Lecture notes: an antibody Fv against a phage tail assembly chaperone

The target is the XkdN-like tail assembly chaperone protein, TAC, of a Thermoactinomycetaceae phage; the sequence shown may be one domain of it. Chaperones of this family help phage tails assemble. The binder is an antibody Fv, with a heavy chain (HC) and a light chain (LC).

Target sequence: MASKLRDKIASIKDIKEEKLHVPEWDVELLIKALTGAERNKILTAAVTKDGKADMDKMYPNLIIAACYDPETGERVFEPTDREMLLNKSSSAIERIAQKVIQLSGMDGLADKEKNS
Starting binder, HC and LC: VH: DVQLKQSGPGLVQPSQSLSITCTVSGFSLSDYSVHWVRQSPGKGLEWLGVIRYDGTTRYNAAFISRLTISKDNSKSQVFFKMNSLQANDTGIYYCGRHSFYSGDAYWGQGTSVTVSS VL: DIQMTQTTSSLSASLGDRVTISCRASQDVGIVLNWYQQKPDGTVKLLIYYTKHLQSGVPSRFSGSGSGTDYSLTISNLEQEDIATYFCQQSLKYPWTFGGGTKLEIK

Folding the sequences together gives this model.
């Protein structure tokens, strides 16, 4: 069934990752790039029926999907942490979300508006 | 009544610099990014770069060595300067406010630029 | 860079027709695909963003669809004012890139 090429590709770890210091929380996070599927799911969910991007969904969802503990390798956040993340420092949230965007090849979305 | 109004020369000699001023109204440059796009017969529509609300910039790599975008928030002006123009830089240059978050896009009227000897 | 391809550079149709303009991206652009209309006088306007969402003031006869790498703009019930060149554009990744355009003419 699977070709030798398919098996080789499946065994390769090709996801970009980078450690990020978050001064506001005095922590270091391991940020992993989103897969195409994760990216598309988050982008689709962020757009309201009116065609507006829902920032309350987009940034927290990026953070939940991409943030890992550099010591354990496990995810730091759960989907139920969305509300908690909405109440955190906007500078911390933006710093983390922008790194996720950069690593995931979505930097065309990085031009946030100050009041968006 | 968001508007972007452009000024600058229409005729530029080869190897000279192009300067365009984009004057905005109906919004603050401290709140919104401004993008630059050109349309040329040879290359069609090309994104050139952006100056963000916080003053940071990002440039298309093809232009980064000769393009500078700056602004003066208090005058509501964005400045576009491109050096070393050649004939294939002939085209219409636009400033614009584009927003993924609101779905808004506002274009300036364009500045027609001809590079001729 | 993500290449955007509109293989049809010119299209002729009759008033009242349904017209579909295609756009293909060289890689998945994740719904972040926009459509612009450029009138003969050079005026450029955003029609559709995020694949299918109409910009304010755009008539409902315009619609967009697609996913992944393949996208389309449909104009139902073509009107005289729809004479223009239509461009797709991805804004997922810098540099933002545009299709080559499809010029729509009325027979």
């Amino acid at each position: 069934m699977a070709s030798k090429l398919r098996d080789k590709i499946a065994s390769i770890k090709d996801i970009k990752e980078e450690k990020l210091h978050v001064p506001e929380w005095d922590v270091e996070l391991l940020i992993k790039a989103l897969t195409g599927a994760e990216r598309n799911k988050i982008l689709t969910a962020a757009v309201t029926k009116d065609g507006k991007a829902d920032m309350d969904k987009m940034y927290p969802n990026l953070i939940i999907a991409a943030c890992y503990d550099p010591e354990t390798g496990e995810r730091v956040f759960e989907p139920t942490d969305r509300e908690m993340l909405l109440n955190k420092s906007s500078s911390a949230i933006e710093r983390i979300a922008q790194k996720v965007i950069q690593l995931s090849g979505m930097d065309g979305l990085a031009d946030k508006e100050k009041n968006s | 009544d968001v508007q972007l109004k452009q000024s600058g020369p229409g005729l530029v000699q080869p190897s000279q610099s192009l300067s365009i001023t984009c004057t905005v109204s109906g919004f603050s440059l401290s709140d919104y990014s401004v993008h630059w796009v050109r349309q040329s017969p040879g290359k069609g529509l090309e994104w050139l770069g952006v100056i963000r609300y916080d003053g940071t910039t990002r440039y298309n790599a093809a232009f980064i060595s000769r393009l500078t975008i700056s602004k003066d928030n208090s005058k509501s002006q964005v400045f576009f300067k491109m050096n070393s123009l050649q004939a294939n830089d002939t085209g219409i240059y636009y400033c614009g406010r584009h927003s993924f978050y609101s779905g808004d896009a506002y274009w300036g009227q364009g500045t027609s630029v001809t590079v001729s000897s | 860079d993500i290449q955007m391809t509109q293989t049809t550079s010119s299209l002729s149709a009759s008033l009242g027709d349904r017209v579909t303009i295609s756009c293909r991206a060289s890689q998945d652009v994740g719904i972040v695909l926009n459509w612009y209309q450029q009138k003969p006088d050079g005026t450029v306007k955003l029609l559709i963003y995020y694949t299918k969402h109409l910009q304010s003031g755009v008539p409902s006869r315009f619609s967009g669809s697609g996913s992944g790498t393949d996208y389309s703009l449909t104009i139902s019930n073509l009107e005289q004012e729809d004479i223009a060149t239509y461009f797709c554009q991805q804004s997922l990744k810098y540099p933002w890139t545009f299709g080559g355009g499809t010029k729509l003419e009325i027979k």

Residues are numbered sequentially along each chain shown, so antibody numbering schemes do not apply. Nothing here is measured: the structures are models, and each verdict on binding is computed from how the modelled interface looks.

The site on the target combines helix residues (among them Arg39, Asn40, Leu43, Met55 and Met58) with two loop stretches, Val47 to Ala53 and Gly105 to Lys114. It offers greasy patches at Leu43, Met58 and Leu109, and a strongly charged edge with Asp107, Asp111, Lys112, Glu113 and Lys114. In the starting model, HC Arg52 and Arg58 form salt bridges with target Asp111 and Asp107. HC Phe100 packs against Ala53, Met58 and Leu109, and LC Asp28 pairs with Arg39. Each trial below modifies the running best, which at first is the starting design.

1. Trial 1 makes the mutation LC L92W in CDR-L3. Leu92 packs against target Arg39 and Met106, and its backbone hydrogen-bonds with the backbone of Gly108. The mutation is predicted to be strongly deleterious, so the running best stays as it is. The model does not settle on a position for Trp92, and no new contacts can be read. A likely reason is size: the large indole may not fit where leucine sits.

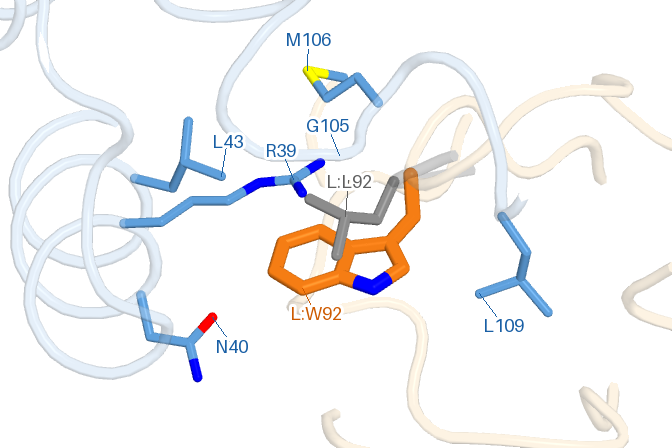
Close-up of LC L92W near target Arg39, Leu43, Met106 and Leu109, with the old side chain in gray, the new one in orange and target residues in blue. Throughout, dashed lines are the polar contacts of just the one model drawn; a bond that most other predictions lack is treated as absent in the text.

2. Trial 2 turns to CDR-H3 with HC S99A. Ser99 makes only a marginal contact with target Glu113. The alanine variant is expected to be a much weaker binder and is not kept. Its placement is uncertain, so there is no new contact to compare. Alanine removes the hydroxyl, but the slight contact seen before does not explain so large a loss.

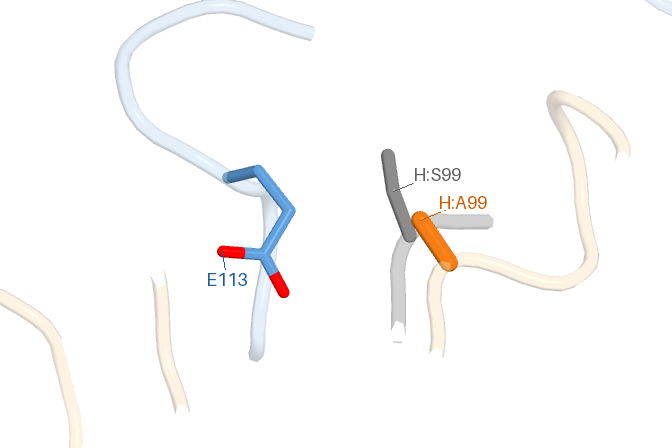
Close-up of HC S99A beside target Glu113.

3. Trial 3 stays at that position with HC S99M, again replacing a serine that just grazes target Glu113. Affinity is expected to fall sharply, and the running best is unchanged. The model gives Met99 no dependable position. Methionine offers a charged glutamate neither a charge nor a hydrogen bond, which may be part of the problem.

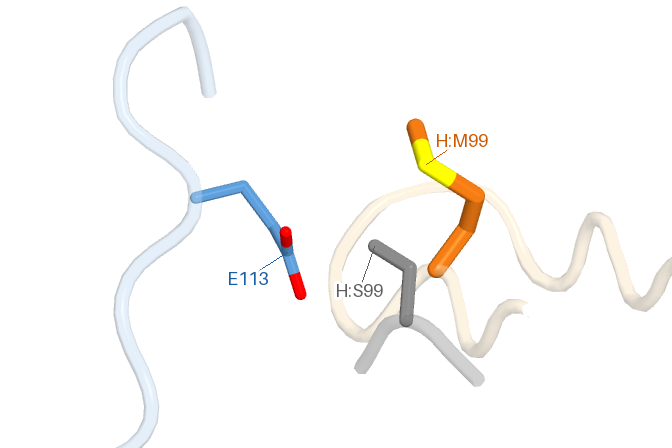
Close-up of HC S99M beside target Glu113.

4. Trial 4 joins two mutations, HC S99R + LC Y49N. Ser99 has its faint contact with target Glu113, while Tyr49, a light-chain framework residue, packs on Gly51. Together the changes are predicted to be neutral, and they are not carried forward. Arg99 now packs against Glu113, and the side chain of Asn49 hydrogen-bonds to the backbone of Gly51. Elsewhere, HC Phe100 gives up its packing on Ala53. Arginine's positive charge suits Glu113, and the gains and the loss may roughly cancel, though the pair cannot be separated.

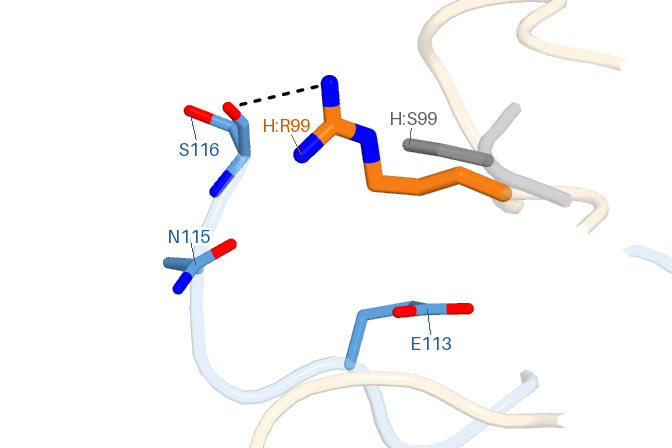
Close-up of HC S99R with target Glu113, Asn115 and Ser116.

5. Trial 5 tests the other long basic residue, HC S99K, in place of the serine lying lightly against target Glu113. This one is computed to be highly unfavorable, and the running best stands. No reliable position emerges for Lys99. On charge alone lysine should suit Glu113, so the contacts do not explain the result. Nor does the neutral arginine pair show that any basic residue will do here.

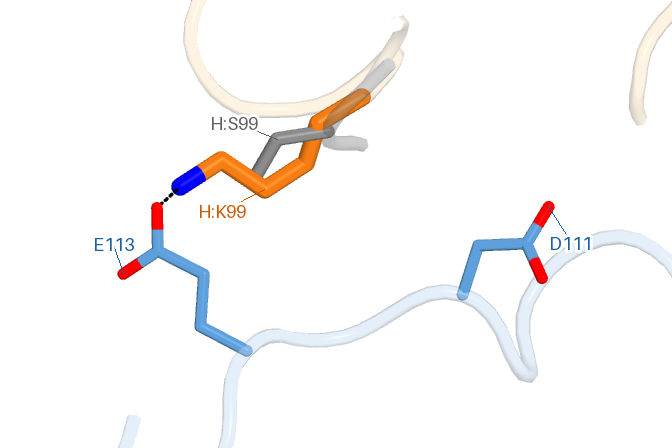
Close-up of HC S99K with target Asp111 and Glu113.

6. Trial 6 moves to CDR-H2 with HC Y53F, which removes only a hydroxyl. Tyr53 hydrogen-bonds to target Lys112. The variant is predicted to bind more weakly, a plain loss rather than a drastic one, and it is set aside. Phe53 cannot be placed with confidence. The simplest inference is that the lost hydroxyl matters, because phenylalanine keeps the ring but cannot make that hydrogen bond.

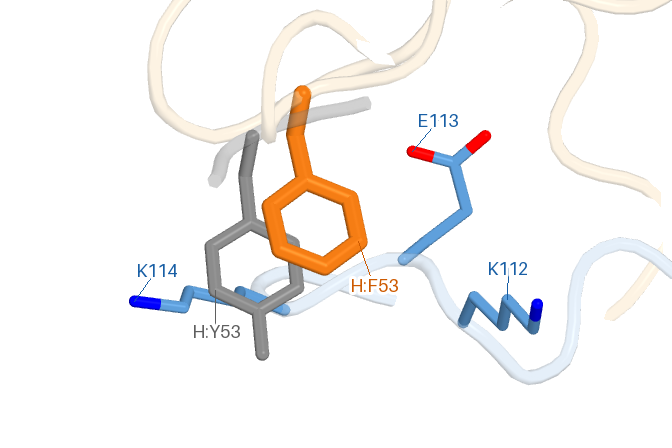
Close-up of HC Y53F with target Lys112, Glu113 and Lys114.

7. Trial 7 repeats that change alongside a second one, HC Y53F + LC L92V. Tyr53 has its hydrogen bond to target Lys112; Leu92 packs on Arg39 and Met106 and pairs backbone to backbone with Gly108. The combination is predicted to be strongly deleterious, and the running best remains. Neither new residue has a trustworthy position. Y53F alone brought a smaller drop, which hints that L92V adds harm of its own. Valine is shorter than leucine and may fill the space near Met106 less well.

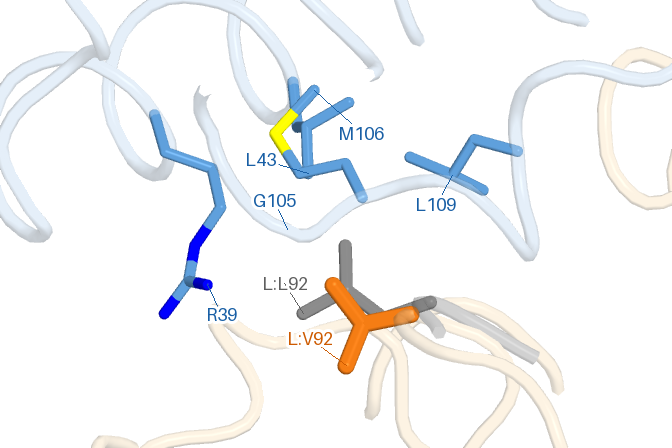
Close-up of LC L92V with target Arg39, Leu43, Met106 and Leu109.

8. Trial 8 makes LC L92F, exchanging the same leucine, with its packing on target Arg39 and Met106 and its backbone pairing with Gly108, for an aromatic residue. The new design is expected to be a far weaker binder and is dropped. Where Phe92 would lie is unclear. As with tryptophan, a bulky ring may be a poor substitute for leucine in this spot.

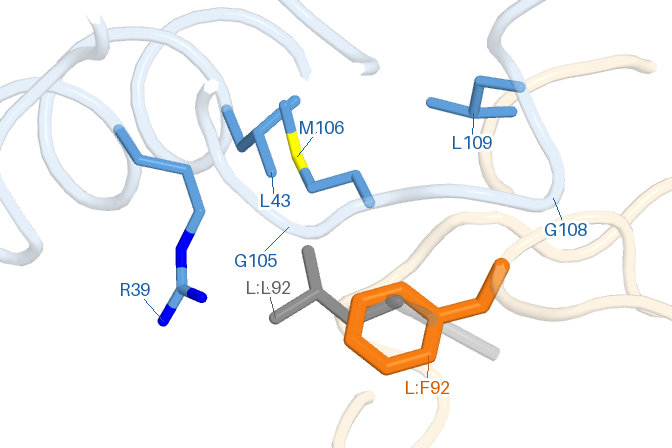
Close-up of LC L92F with target Arg39, Leu43, Met106, Gly108 and Leu109.

9. Trial 9 returns to CDR-H3 with HC S99V, where serine has its slight contact with target Glu113. A large loss of affinity is predicted, and nothing changes in the running best. Val99 has no well-defined place in the model. Valine, like methionine, has nothing polar to offer Glu113, but so weak an original contact leaves most of the drop unexplained.

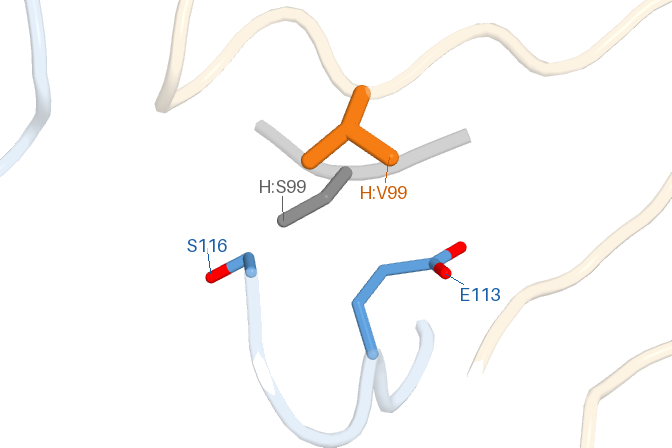
Close-up of HC S99V with target Glu113 and Ser116.

10. Trial 10 combines HC Y32L + LC L92Y. Tyr32, in CDR-H1, packs on target Glu113; Leu92 has its packing on Arg39 and Met106 and its backbone bond with Gly108. The pair is computed to be very unfavorable, and the earlier design is retained. Neither Leu32 nor Tyr92 is confidently positioned. The ring at position 92 may again be too bulky, but Y32L was not tried alone, so the blame cannot be divided.

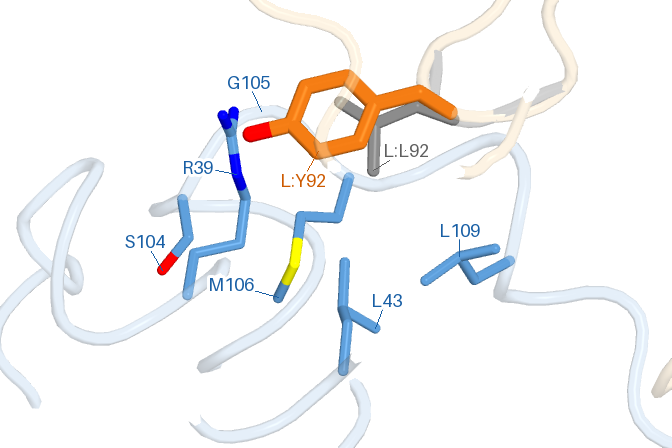
Close-up of LC L92Y laid onto the earlier design's pose, with target Arg39, Leu43, Met106 and Leu109.

11. Trial 11 makes LC Y50L in CDR-L2. Tyr50 packs against target Val47 and Gly51. The change is expected to reduce affinity greatly, so the tyrosine stays. The model leaves Leu50 without a dependable position. Leucine is still greasy, so the loss suggests that the aromatic ring, the hydroxyl or both are useful here.

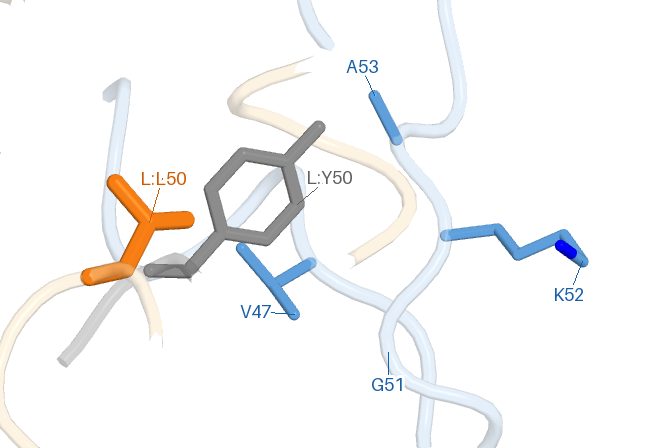
Close-up of LC Y50L with target Val47, Gly51, Lys52 and Ala53.

12. Trial 12 makes LC D28E in CDR-L1. Asp28 forms a salt bridge with target Arg39 and a hydrogen bond to Asn40. The mutation is predicted to be beneficial, and this design becomes the running best. Glu28 keeps the salt bridge but gives up the bond to Asn40. Nearby, LC Tyr50 now also packs on Lys52, and its side chain hydrogen-bonds to the backbone of Ala53, while HC Tyr101 no longer packs on Ala53. Glutamate has the same charge on a longer side chain, so it can still pair with Arg39; the gains at Tyr50 may account for some of the improvement.

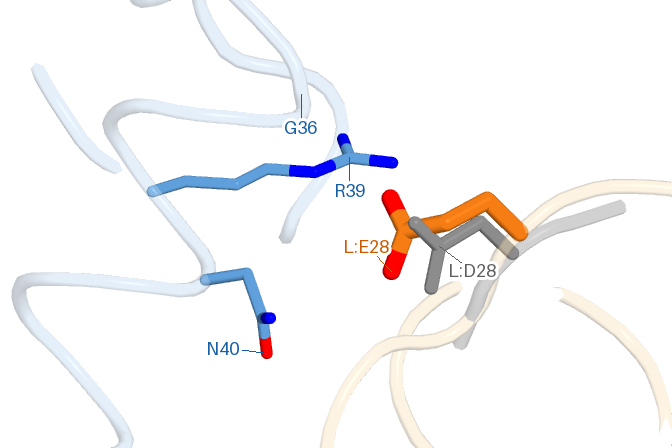
Close-up of LC D28E with target Gly36, Arg39 and Asn40.

13. Trial 13 builds on the Glu28 design with LC Y50L + LC Y94F. Tyr50 now packs on target Val47, Gly51 and Lys52 and bonds to the backbone of Ala53. Tyr94, in CDR-L3, packs on Asp107 and Gly108, hydrogen-bonds to Asp107 through its own backbone, and also bonds to Asp111. The double mutant is predicted to bind much more weakly and is rejected. Both new residues lack a reliable position. Each change removes a hydroxyl from a polar neighborhood, a plausible cause. Y50L was already very harmful alone in the earlier design, so the share due to Y94F is unknown.

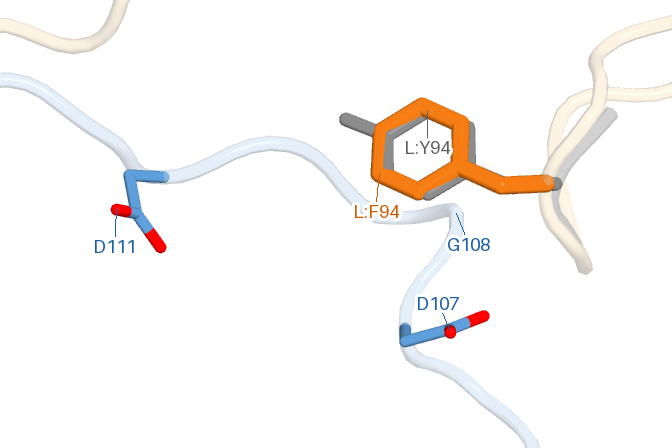
Close-up of LC Y94F with target Asp107, Gly108 and Asp111.

14. Trial 14 makes HC S99T. In the current running best, Ser99 hydrogen-bonds to target Glu113, a firmer contact than it had at the start. Threonine is nevertheless computed to be strongly unfavorable, and serine is kept. The position of Thr99 is not resolved. Threonine retains a hydroxyl, so having one is evidently not sufficient in the model, and the contacts do not say what else is missing.

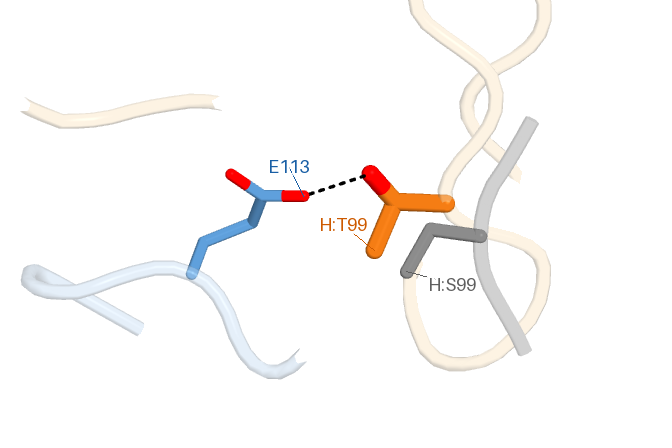
Close-up of HC S99T beside target Glu113.

15. Trial 15 changes CDR-H1 twice, HC D31A + HC S33G. Asp31 pairs backbone to backbone with target Lys114 and also hydrogen-bonds to Asn115; Ser33 hardly meets Asp111. Together the mutations are expected to enhance affinity, and the design carrying them is the new running best. Ala31 keeps the backbone bond to Lys114 but loses the one to Asn115, and Gly33 has no lasting contact with the target. The contacts do not explain the gain, and neither mutation can be credited separately.

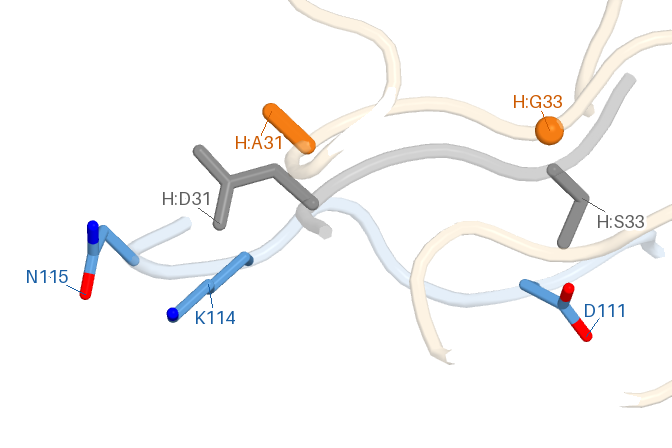
Close-up of HC D31A and HC S33G with target Asp111, Lys114 and Asn115.

16. Trial 16 makes HC Y101W + LC H53Y. Tyr101, in CDR-H3, shares a backbone bond with target Ala53 and packs on Met55, Met58, Leu109, Asp111 and Lys112; His53, in CDR-L2, packs on Gly51. The pair is predicted to be deleterious, a plain step down, and is not adopted. Trp101 keeps the backbone bond and packs on Ala53, Met55, Met58, Tyr59 and Glu113, but no longer on Leu109, Asp111 or Lys112. Tyr53 adds packing on Val47. Meanwhile LC Glu28 loses its salt bridge with Arg39, and that lost charge pairing may help explain the result. The two mutations were not tested apart.

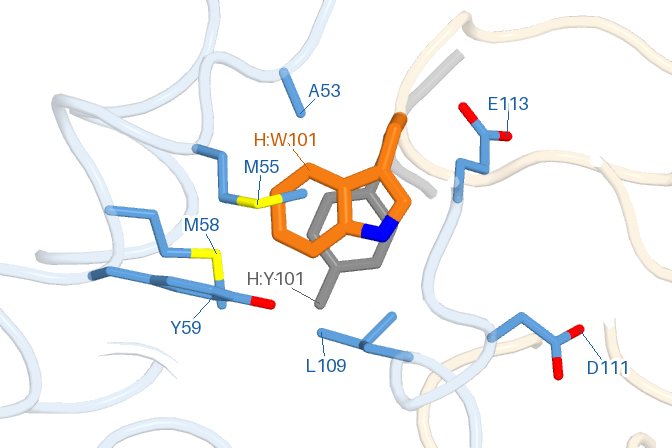
Close-up of HC Y101W with target Ala53, Met55, Met58, Tyr59, Leu109, Asp111 and Glu113.

17. Trial 17 makes HC S30Q + LC W96E. Ser30, in CDR-H1, lies at the edge of contact with target Lys114, and Trp96, in CDR-L3, has a similarly slight contact with Gly108. The outcome is predicted to be neutral, and the running best is kept. Neither Gln30 nor Glu96 holds a steady contact. Elsewhere, the side chain of HC Arg52 gains a hydrogen bond to the backbone of Asp107, and LC Leu92 gains packing on Arg39 and a backbone pairing with Asp107, while LC Glu28 loses its salt bridge with Arg39. These shifts may offset one another.

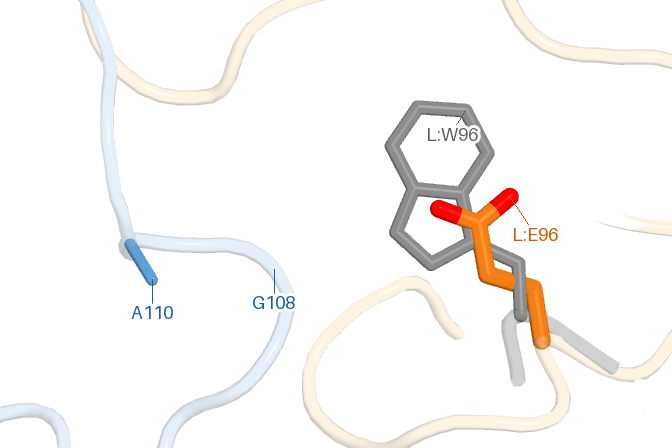
Close-up of LC W96E with target Gly108 and Ala110.

The overall best is therefore the design from trial 15, which carries LC D28E, HC D31A and HC S33G. It is predicted to bind far more tightly than the starting design, though its modelled interface earns only moderate confidence.

Best design, HC and LC: VH: DVQLKQSGPGLVQPSQSLSITCTVSGFSLSAYGVHWVRQSPGKGLEWLGVIRYDGTTRYNAAFISRLTISKDNSKSQVFFKMNSLQANDTGIYYCGRHSFYSGDAYWGQGTSVTVSS VL: DIQMTQTTSSLSASLGDRVTISCRASQEVGIVLNWYQQKPDGTVKLLIYYTKHLQSGVPSRFSGSGSGTDYSLTISNLEQEDIATYFCQQSLKYPWTFGGGTKLEIK

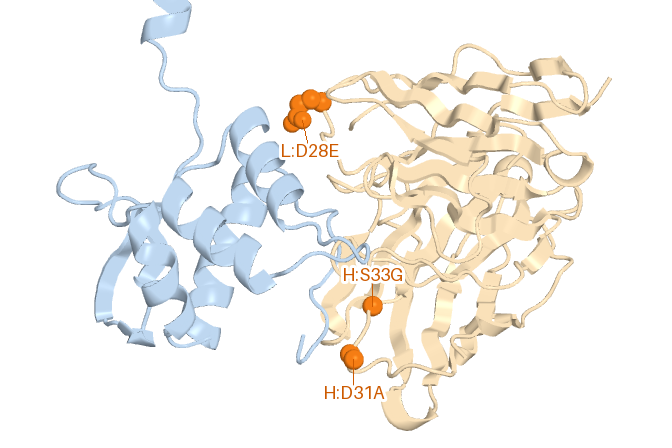
The whole final complex, with the target in pale blue, the binder in pale orange and the side chains that differ from the start as orange spheres.

What does this target want from a binder? The predictions favor matching its charges first. An acidic residue at LC 28 suits target Arg39, and glutamate is preferred to aspartate. HC Arg52 and Arg58 face Asp111 and Asp107 in the best model; they were never varied, so keeping them basic is sensible rather than tested.

LC position 92 favors leucine. Tryptophan and phenylalanine are each predicted to be very harmful alone, and tyrosine and valine do badly in combinations, so both bulkier and smaller replacements look risky. LC position 50 favors tyrosine over leucine, in keeping with its packing on Val47, Gly51 and Lys52 and its bond to the backbone of Ala53. At HC 53, the tyrosine hydroxyl appears worth keeping. LC Tyr94 and HC Tyr101 also make broad contacts, but their replacements were tried only in losing pairs, so the case for keeping them is weaker.

HC position 99 calls for caution. Alanine, methionine, lysine, valine and threonine are all predicted to be strongly harmful, while arginine is neutral alongside LC Y49N. Serine is the safest choice, for reasons the contacts do not reveal.

In CDR-H1, alanine at 31 and glycine at 33 are favored as a pair, which shows that losing a side-chain contact need not cost predicted affinity. HC 30 and LC 96 seem tolerant, again judged only as a pair. The greasy contacts of HC Phe100, LC Ile31 and LC Val32 with target Leu43 and Leu109 remain untested; nonpolar side chains fit that setting. Above all, the predictions advise against enlarging Leu92, stripping hydroxyls from the tyrosines that bond to the target, or assuming that a light contact marks a position free to change.